User: The target is a type II toxin-antitoxin system RelE/ParE family toxin from Sulfurimonas sp., possibly just one domain: MQIIFKDSFSARLDEILDYISEDSVKEALSFNSQLYKKIKDIPLMPYKCRKSTHYNNDNIRDLIFKGYTIAYLVGHEHIVILGILKYRQTF

The starting design is an 89-residue minibinder: SAGLFLIKVTIREMIKWGEKNGVGKVSKEDFLKLFKITFFELLKDFADEEFIKFEYDIANKLLIKILNEEVPEEEVDLKELYEIVKKYR

Predicted structure:
Amino acid sequence: MQIIFKDSFSARLDEILDYISEDSVKEALSFNSQLYKKIKDIPLMPYKCRKSTHYNNDNIRDLIFKGYTIAYLVGHEHIVILGILKYRQTF
Amino acid sequence: SAGLFLIKVTIREMIKWGEKNGVGKVSKEDFLKLFKITFFELLKDFADEEFIKFEYDIANKLLIKILNEEVPEEEVDLKELYEIVKKYR
């Protein structure tokens, strides 16, 4: 099962990493590598994470990581990483 | 992926190296070699080789696309490229 990243996720992740790097580039690099490890493991148990609070679809799941929500779609052949949001930004 | 972020940070490290050694421009070929070395050195304390290679493959493809679109010359000015990448969508 392959993982596909939507452009919206990548753009927002770049913004988050730029923000973290204002305080520490090392922290931003660590955040990115830890997030990747969590995402890489999604295909092992795709429905482990809770149902998305932002979508009305049981195949869309929320991975919670360090105060961020990563929404992803469980497809037949792919996991699609849809976006990354700070919890309060979807108010 | 964090490709654009990692390109920016890597080029910033290359600029630091260039300032220390009196180098502001390099050939595209030398730039790409130095970029790879710098990228791997930057991430080696944070991640295993599999992750670094995964991120490098994405970043390098994006970097080559940016170079082809924005840098017609055979040499790369490190600081000018950094400004291009900062504004790249």

Where do they meet?

Model: Mainly along the target's helices. Binder helix 1 lies against target residues from Asp14 to Ala28, helix 2 and the following loop reach target Leu29, and helix 3 covers target Asn32 to Lys40. All structures and outcomes here are computed, and none has been checked by experiment. Each mutant is compared with the incumbent, the best design so far.

User: What happens with Gly3Ala and Asp45Pro in the binder?

Model: Gly3, in helix 1, grazes target Asp14, and loop residue Asp45 has no lasting partner. Predicted affinity is essentially unchanged, so the starting design stays. Ala3 and Pro45 engage the target no more than their predecessors.

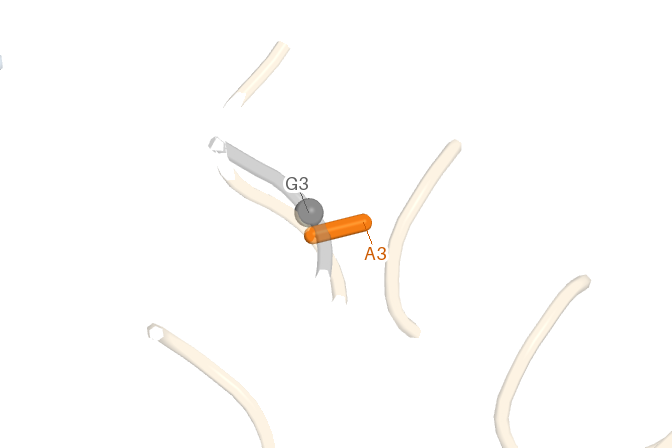
Gly3Ala, with no target residue near enough to draw; close-ups show old side chains in gray, new ones in orange and target residues in blue. These views use one predicted model apiece and draw its polar contacts as dashes; a bond that most other predictions lack is treated as absent in the text.

User: And Phe51Leu with Glu55Lys?

Model: Both are in helix 3, where Phe51 rests against target Asn32, Ser33 and Tyr36, and Glu55 hydrogen-bonds to Asn32. The calculation disfavors this mutant. Leu51 only brushes Ser33 and Tyr36, while Lys55 bonds to Ser33 and leans on Tyr36. Lysine's new contacts apparently cannot replace the ring and the Asn32 bond.

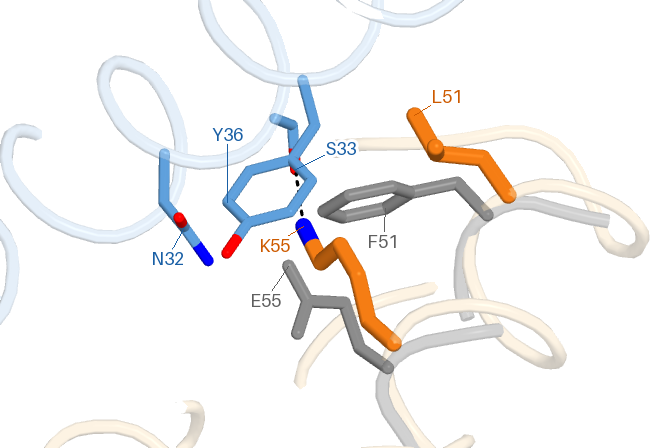
Phe51Leu and Glu55Lys beside target Asn32, Ser33 and Tyr36.

User: How about Leu4Tyr and Phe46Leu?

Model: Leu4 skims target Asp14. Loop residue Phe46 covers target Lys26, Leu29 and Ser30, and its backbone hydrogen-bonds to Ser33. The pair is computed to be neutral, and the incumbent stays. Tyr4 remains peripheral, while Leu46 keeps the Leu29 contact and the backbone bond, which may be what matters most there.

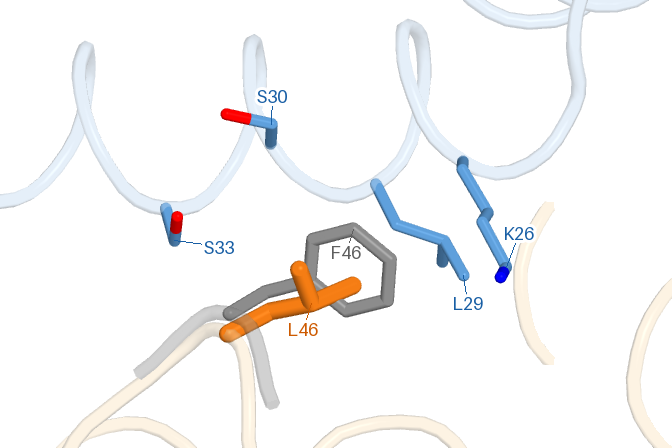
Phe46Leu with target Lys26, Leu29, Ser30 and Ser33.

User: What of Glu41Asn with Leu78Phe?

Model: Neither Glu41 in helix 2 nor Leu78 in helix 4 holds on to the target. Predicted affinity rises, making this mutant the incumbent. The new residues also stay off the target, so contacts don't explain the gain.

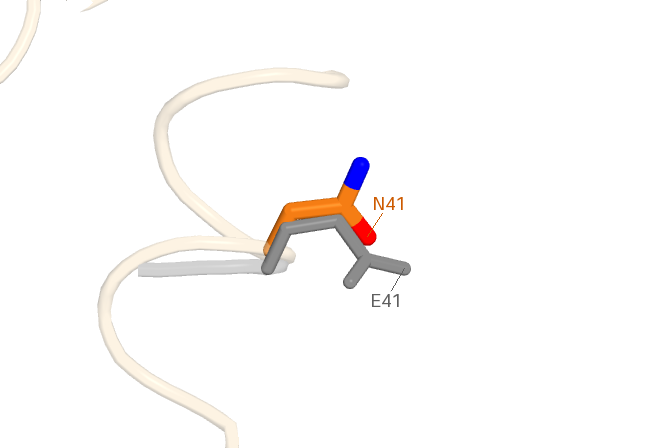
Glu41Asn, with no target residue close enough to show.

User: What do Ala2Ser and Phe5Asp do?

Model: Ala2 touches target Leu13. Binder Phe5, in helix 1, nestles among target Asp14, Leu17, Asp18, Ser21 and Ala28, with a backbone hydrogen bond to Asp14. The mutant is strongly disfavored by the calculation, which finds no reliable placement for it. Aspartate would remove a hydrophobic ring and put negative charge near two target aspartates, a plausible cause.

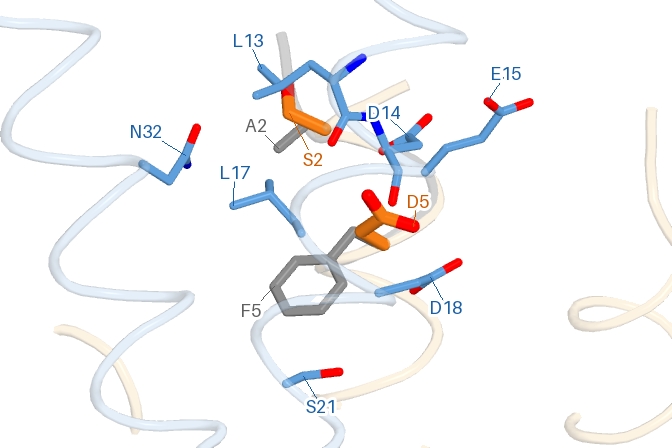
Phe5Asp and Ala2Ser laid onto the incumbent's pose, near target Leu13, Asp14, Leu17, Asp18, Ser21 and Asn32.

User: And Leu4Gln with Phe5Val?

Model: Leu4 is at the edge of target Asp14, and Phe5 fills the neighboring pocket. Predicted affinity falls sharply. Gln4 stays marginal, and Val5 keeps Asp14, Leu17 and Asp18 but no longer reaches Ser21 or Ala28. Valine is hydrophobic but probably too short.

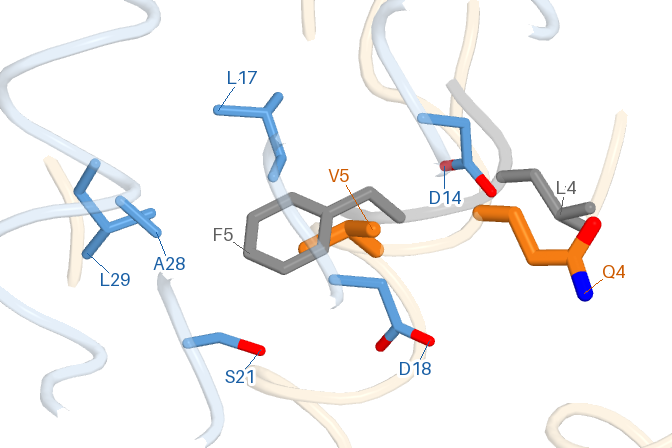
Phe5Val and Leu4Gln with target Asp14, Leu17, Asp18, Ser21, Ala28 and Leu29.

User: How do Arg12Met and Ile37Lys fare?

Model: Arg12, in helix 1, brushes target Val25, while Ile37, in helix 2, has no regular partner. The calculation favors the mutant, and it becomes the incumbent. Neither new residue engages the target, but binder Phe54 now reaches the target's own Phe5, in a strand. A small shift in seating may be responsible, though neither substitution can be singled out.

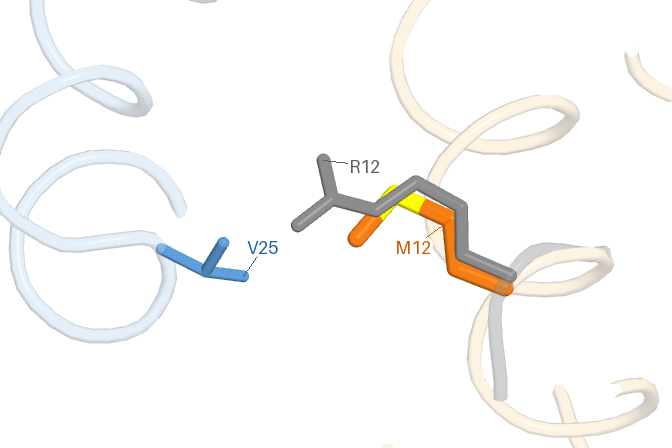
Arg12Met near target Val25.

User: What about Ala47Val and Glu50Val?

Model: Loop residue Ala47 lightly touches target Ser33, and Glu50, in helix 3, forms a salt bridge with target Lys40. This pair is computed to be unfavorable. Val47 presses against Ser33, binder Phe46 loses its backbone bond to that serine, and Val50 leaves the interface. Crowding in the loop, the missing charge pair, or both could be responsible.

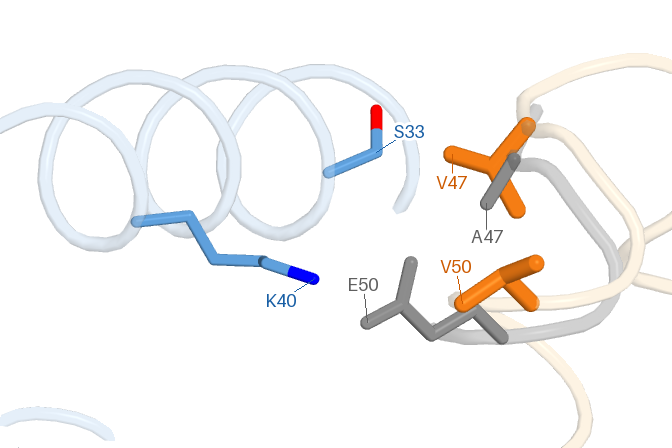
Ala47Val and Glu50Val with target Ser33 and Lys40.

User: And Asn41Glu with Lys53Glu?

Model: Asn41 in helix 2 and Lys53 in helix 3 both lack lasting target contacts. Predicted affinity holds level, so the incumbent keeps Asn41. Neither glutamate finds a partner. Restoring Glu41 at no evident cost hints that Phe78 mattered more earlier, although Lys53Glu clouds the comparison.

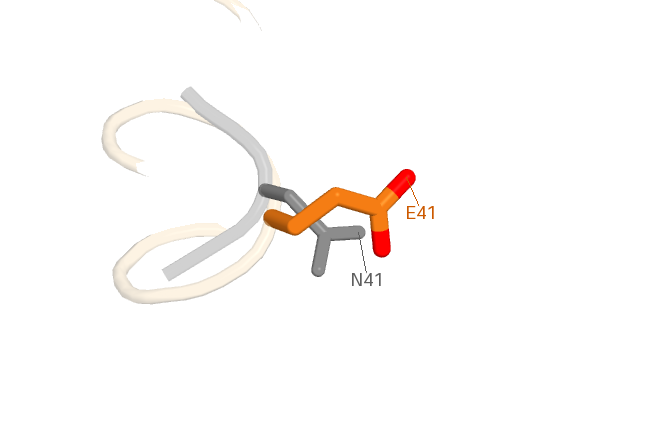
Asn41Glu, with no target residue within drawing range.

User: What comes of Phe5Leu and Glu55Asp?

Model: Binder Phe5 occupies the pocket around target Leu17, and Glu55 bonds to target Asn32. The calculation heavily disfavors the mutant and cannot settle on a trustworthy complex. Both substitutions keep the general chemistry but shorten the side chain, so reach may matter at either site or both.

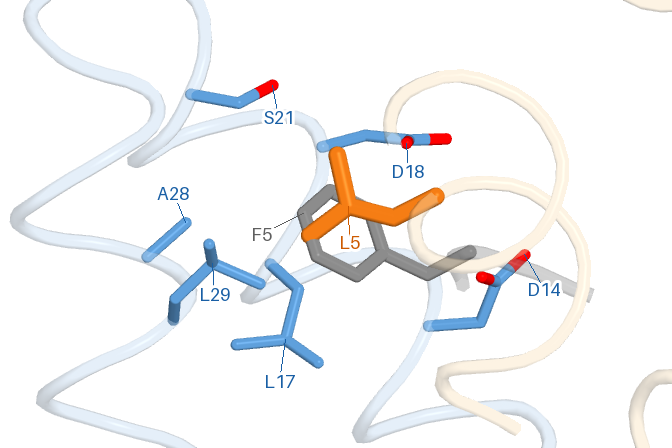
Phe5Leu among target Asp14, Leu17, Asp18, Ser21, Ala28 and Leu29.

User: How about Lys8Ile with Asp48Glu?

Model: Lys8, in helix 1, makes a salt bridge with target Asp18, while loop residue Asp48 has no stable partner. Predicted affinity falls. Neither new residue contacts the target steadily, and the lost bridge is the likelier cause, since isoleucine cannot complement a carboxylate.

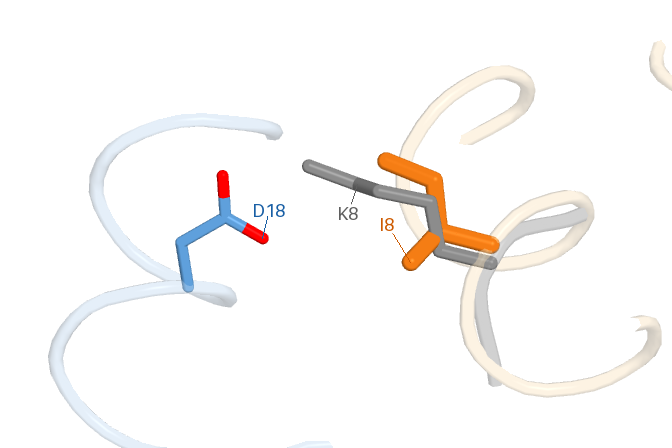
Lys8Ile beside target Asp18.

User: And Phe54Leu with Glu55Trp?

Model: Phe54, in helix 3, lies against target Phe5 and Tyr36, and Glu55 bonds to target Asn32. The result is computed to be highly unfavorable. Leu54 loses both aromatic partners, and Trp55 trades the hydrogen bond for contact with Tyr36. Binder Phe5 also loses packing with Asp14 and Asp18, and Phe51 with Asn32, suggesting that the disturbance spreads across the interface.

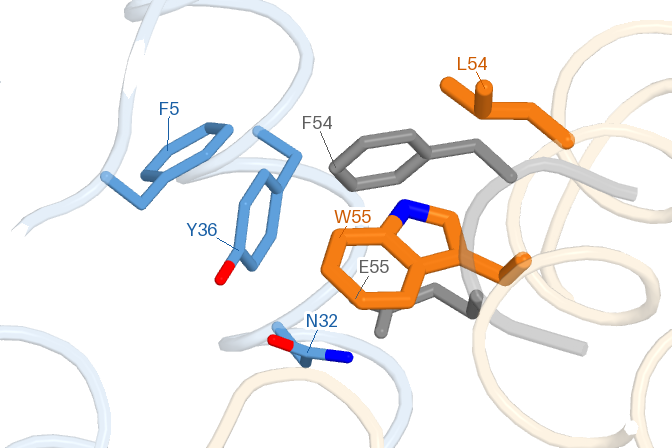
Glu55Trp and Phe54Leu with target Phe5, Asn32 and Tyr36.

User: What happens with Ala2Ser and Arg89Tyr?

Model: Ala2 sits against target Leu13, and the terminal Arg89 has no persistent contact. The mutant is disfavored by the calculation. Ser2 keeps Leu13 and adds a hydrogen bond to target Asn32, while Tyr89 meets target Asp18. These contacts don't explain the decline, and they show that extra contacts need not improve a prediction.

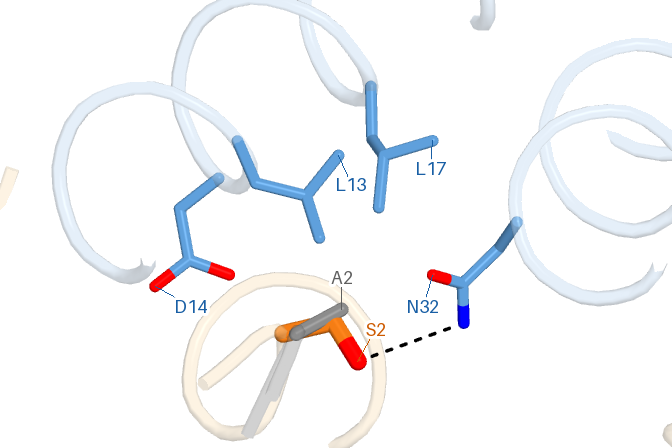
Ala2Ser with target Leu13, Asp14, Leu17 and Asn32.

User: What of Phe5His and Phe54Gln?

Model: Binder Phe5 fills the pocket between target Asp14 and Ala28, while Phe54 meets target Phe5 and Tyr36. Predicted affinity drops steeply. His5 keeps Asp14 and Leu17 and hydrogen-bonds to Asp18 and Ser21, but loses Ala28. Gln54 disengages, and binder Glu55 loses its bond to Asn32. Polar bonds seem a poor exchange for burying these hydrophobic rings.

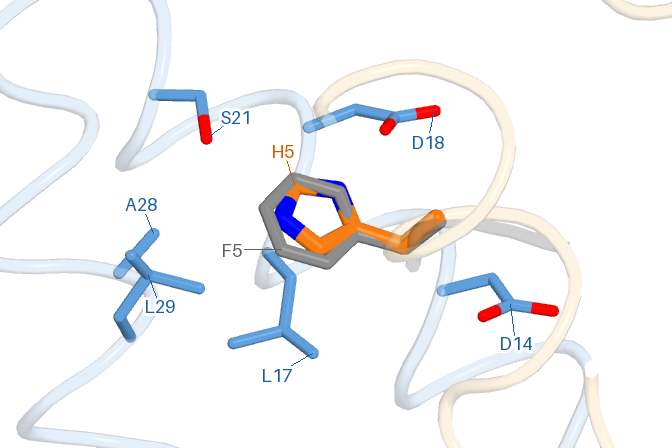
Phe5His among target Asp14, Leu17, Asp18, Ser21, Ala28 and Leu29.

User: And Phe54Ile with Glu55Ala?

Model: Again the binder residues are those facing target Phe5, Tyr36 and Asn32. The calculation disfavors this pair. Ile54 just grazes Tyr36, Ala55 has no partner, and binder Phe5 and Phe51 lose packing with Asp14 and Asn32, respectively. As with leucine and glutamine, the replacement probably cannot span both target rings, though the missing Glu55 bond may contribute.

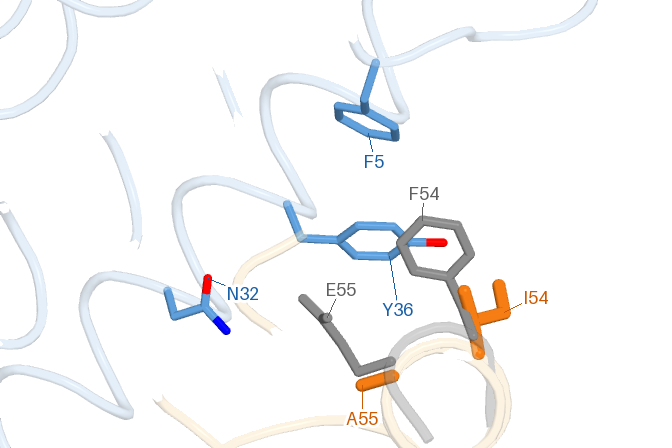
Phe54Ile and Glu55Ala with target Phe5, Asn32 and Tyr36.

User: How do Phe5Trp and Leu42Ala fare?

Model: Binder Phe5 sits in its pocket, and Leu42, in helix 2, rests against target Leu29. Predicted affinity falls. Trp5 contacts Leu17, Asp18, Ala28 and Leu29 but gives up Asp14 and Ser21. Ala42 scarcely reaches Leu29, which binder Leu43 now meets. Binder Ser1 loses its backbone bond to target Ser10, and Phe54 loses target Phe5. The larger ring may displace helix 1, though the smaller Ala42 could also shift the fit.

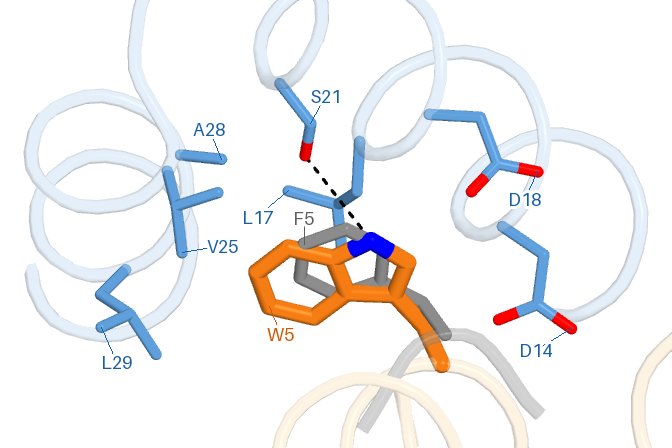
Phe5Trp with target Asp14, Leu17, Asp18, Ser21, Val25, Ala28 and Leu29.

User: What about Leu4Glu and Ala47Gly?

Model: Leu4 grazes target Asp14, and Ala47 grazes target Ser33. The mutant is computed to be favorable and takes over as incumbent. Gly47 still only skims Ser33, while Glu4 brings a like charge near Asp14, which would normally repel. The contacts don't account for the gain, though glycine might let the loop settle more comfortably.

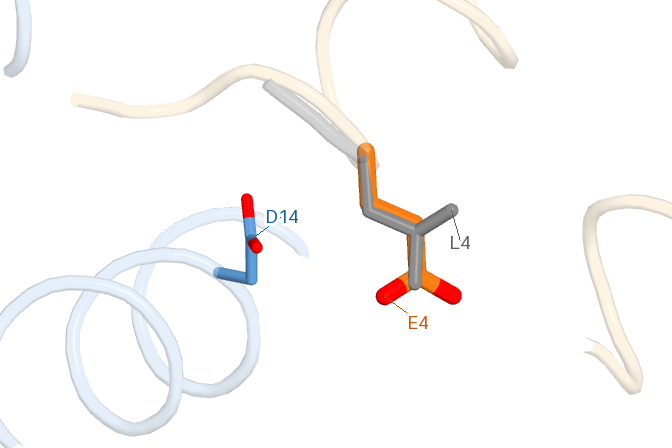
Leu4Glu beside target Asp14.

User: And Glu4Leu with Asp45Pro?

Model: Glu4 is close to target Asp14, and Asp45 has no lasting partner. The calculation shows no clear preference, so the incumbent stands. Leu4 makes a backbone hydrogen bond to Asp14, and Pro45 stays off the target. Since Pro45 also appeared in an earlier neutral mutant, this points tentatively to Gly47 as the source of the preceding gain.

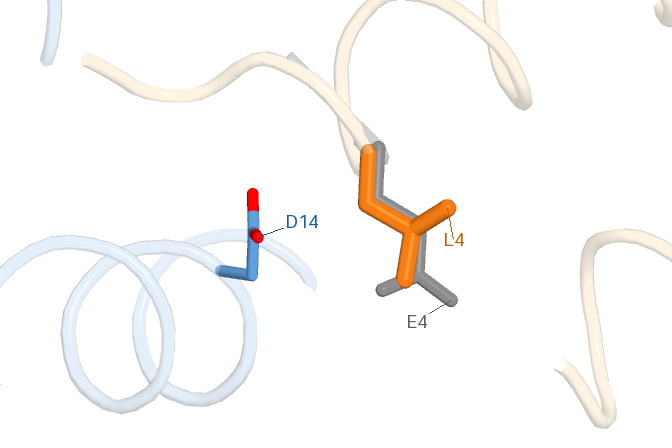
Glu4Leu beside target Asp14.

User: Which design comes out best?

Model: The one carrying Leu4Glu, Arg12Met, Ile37Lys, Glu41Asn, Ala47Gly and Leu78Phe: SAGEFLIKVTIMEMIKWGEKNGVGKVSKEDFLKLFKKTFFNLLKDFGDEEFIKFEYDIANKLLIKILNEEVPEEEVDFKELYEIVKKYR

It is strongly favored over the starting design by the calculation, and its interface is predicted with confidence. Its gains come from positions at or beyond the edge of the interface.

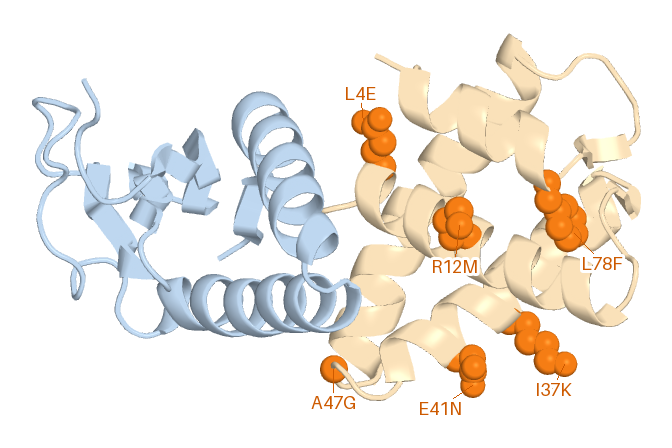
The final complex, with the target pale blue, the binder pale orange and side chains that differ from the start as orange spheres.

User: So what does this target want from a binder?

Model: The predictions favor phenylalanine at binder position 5, in the pocket around target Leu17 and Ala28, and at 51 and 54, against target Tyr36, with 54 also reaching target Phe5. Every mutant replacing one of these rings is disfavored, although each carries a second substitution. Hydrophobic residues at binder 9, 42 and 46 cover target Val25 and Leu29, and leucine appears adequate at 46.

Around that core, the predictions favor binder Lys8 opposite target Asp18, Glu50 opposite Lys40 and Glu55 bonded to Asn32. A small residue at 47 seems to preserve the loop's backbone bond to target Ser33, while binder positions 4 and 45 look tolerant. The predictions argue against shrinking the three key rings or making them polar, enlarging position 5, crowding position 47, and replacing the salt-bridging residues with hydrophobic ones.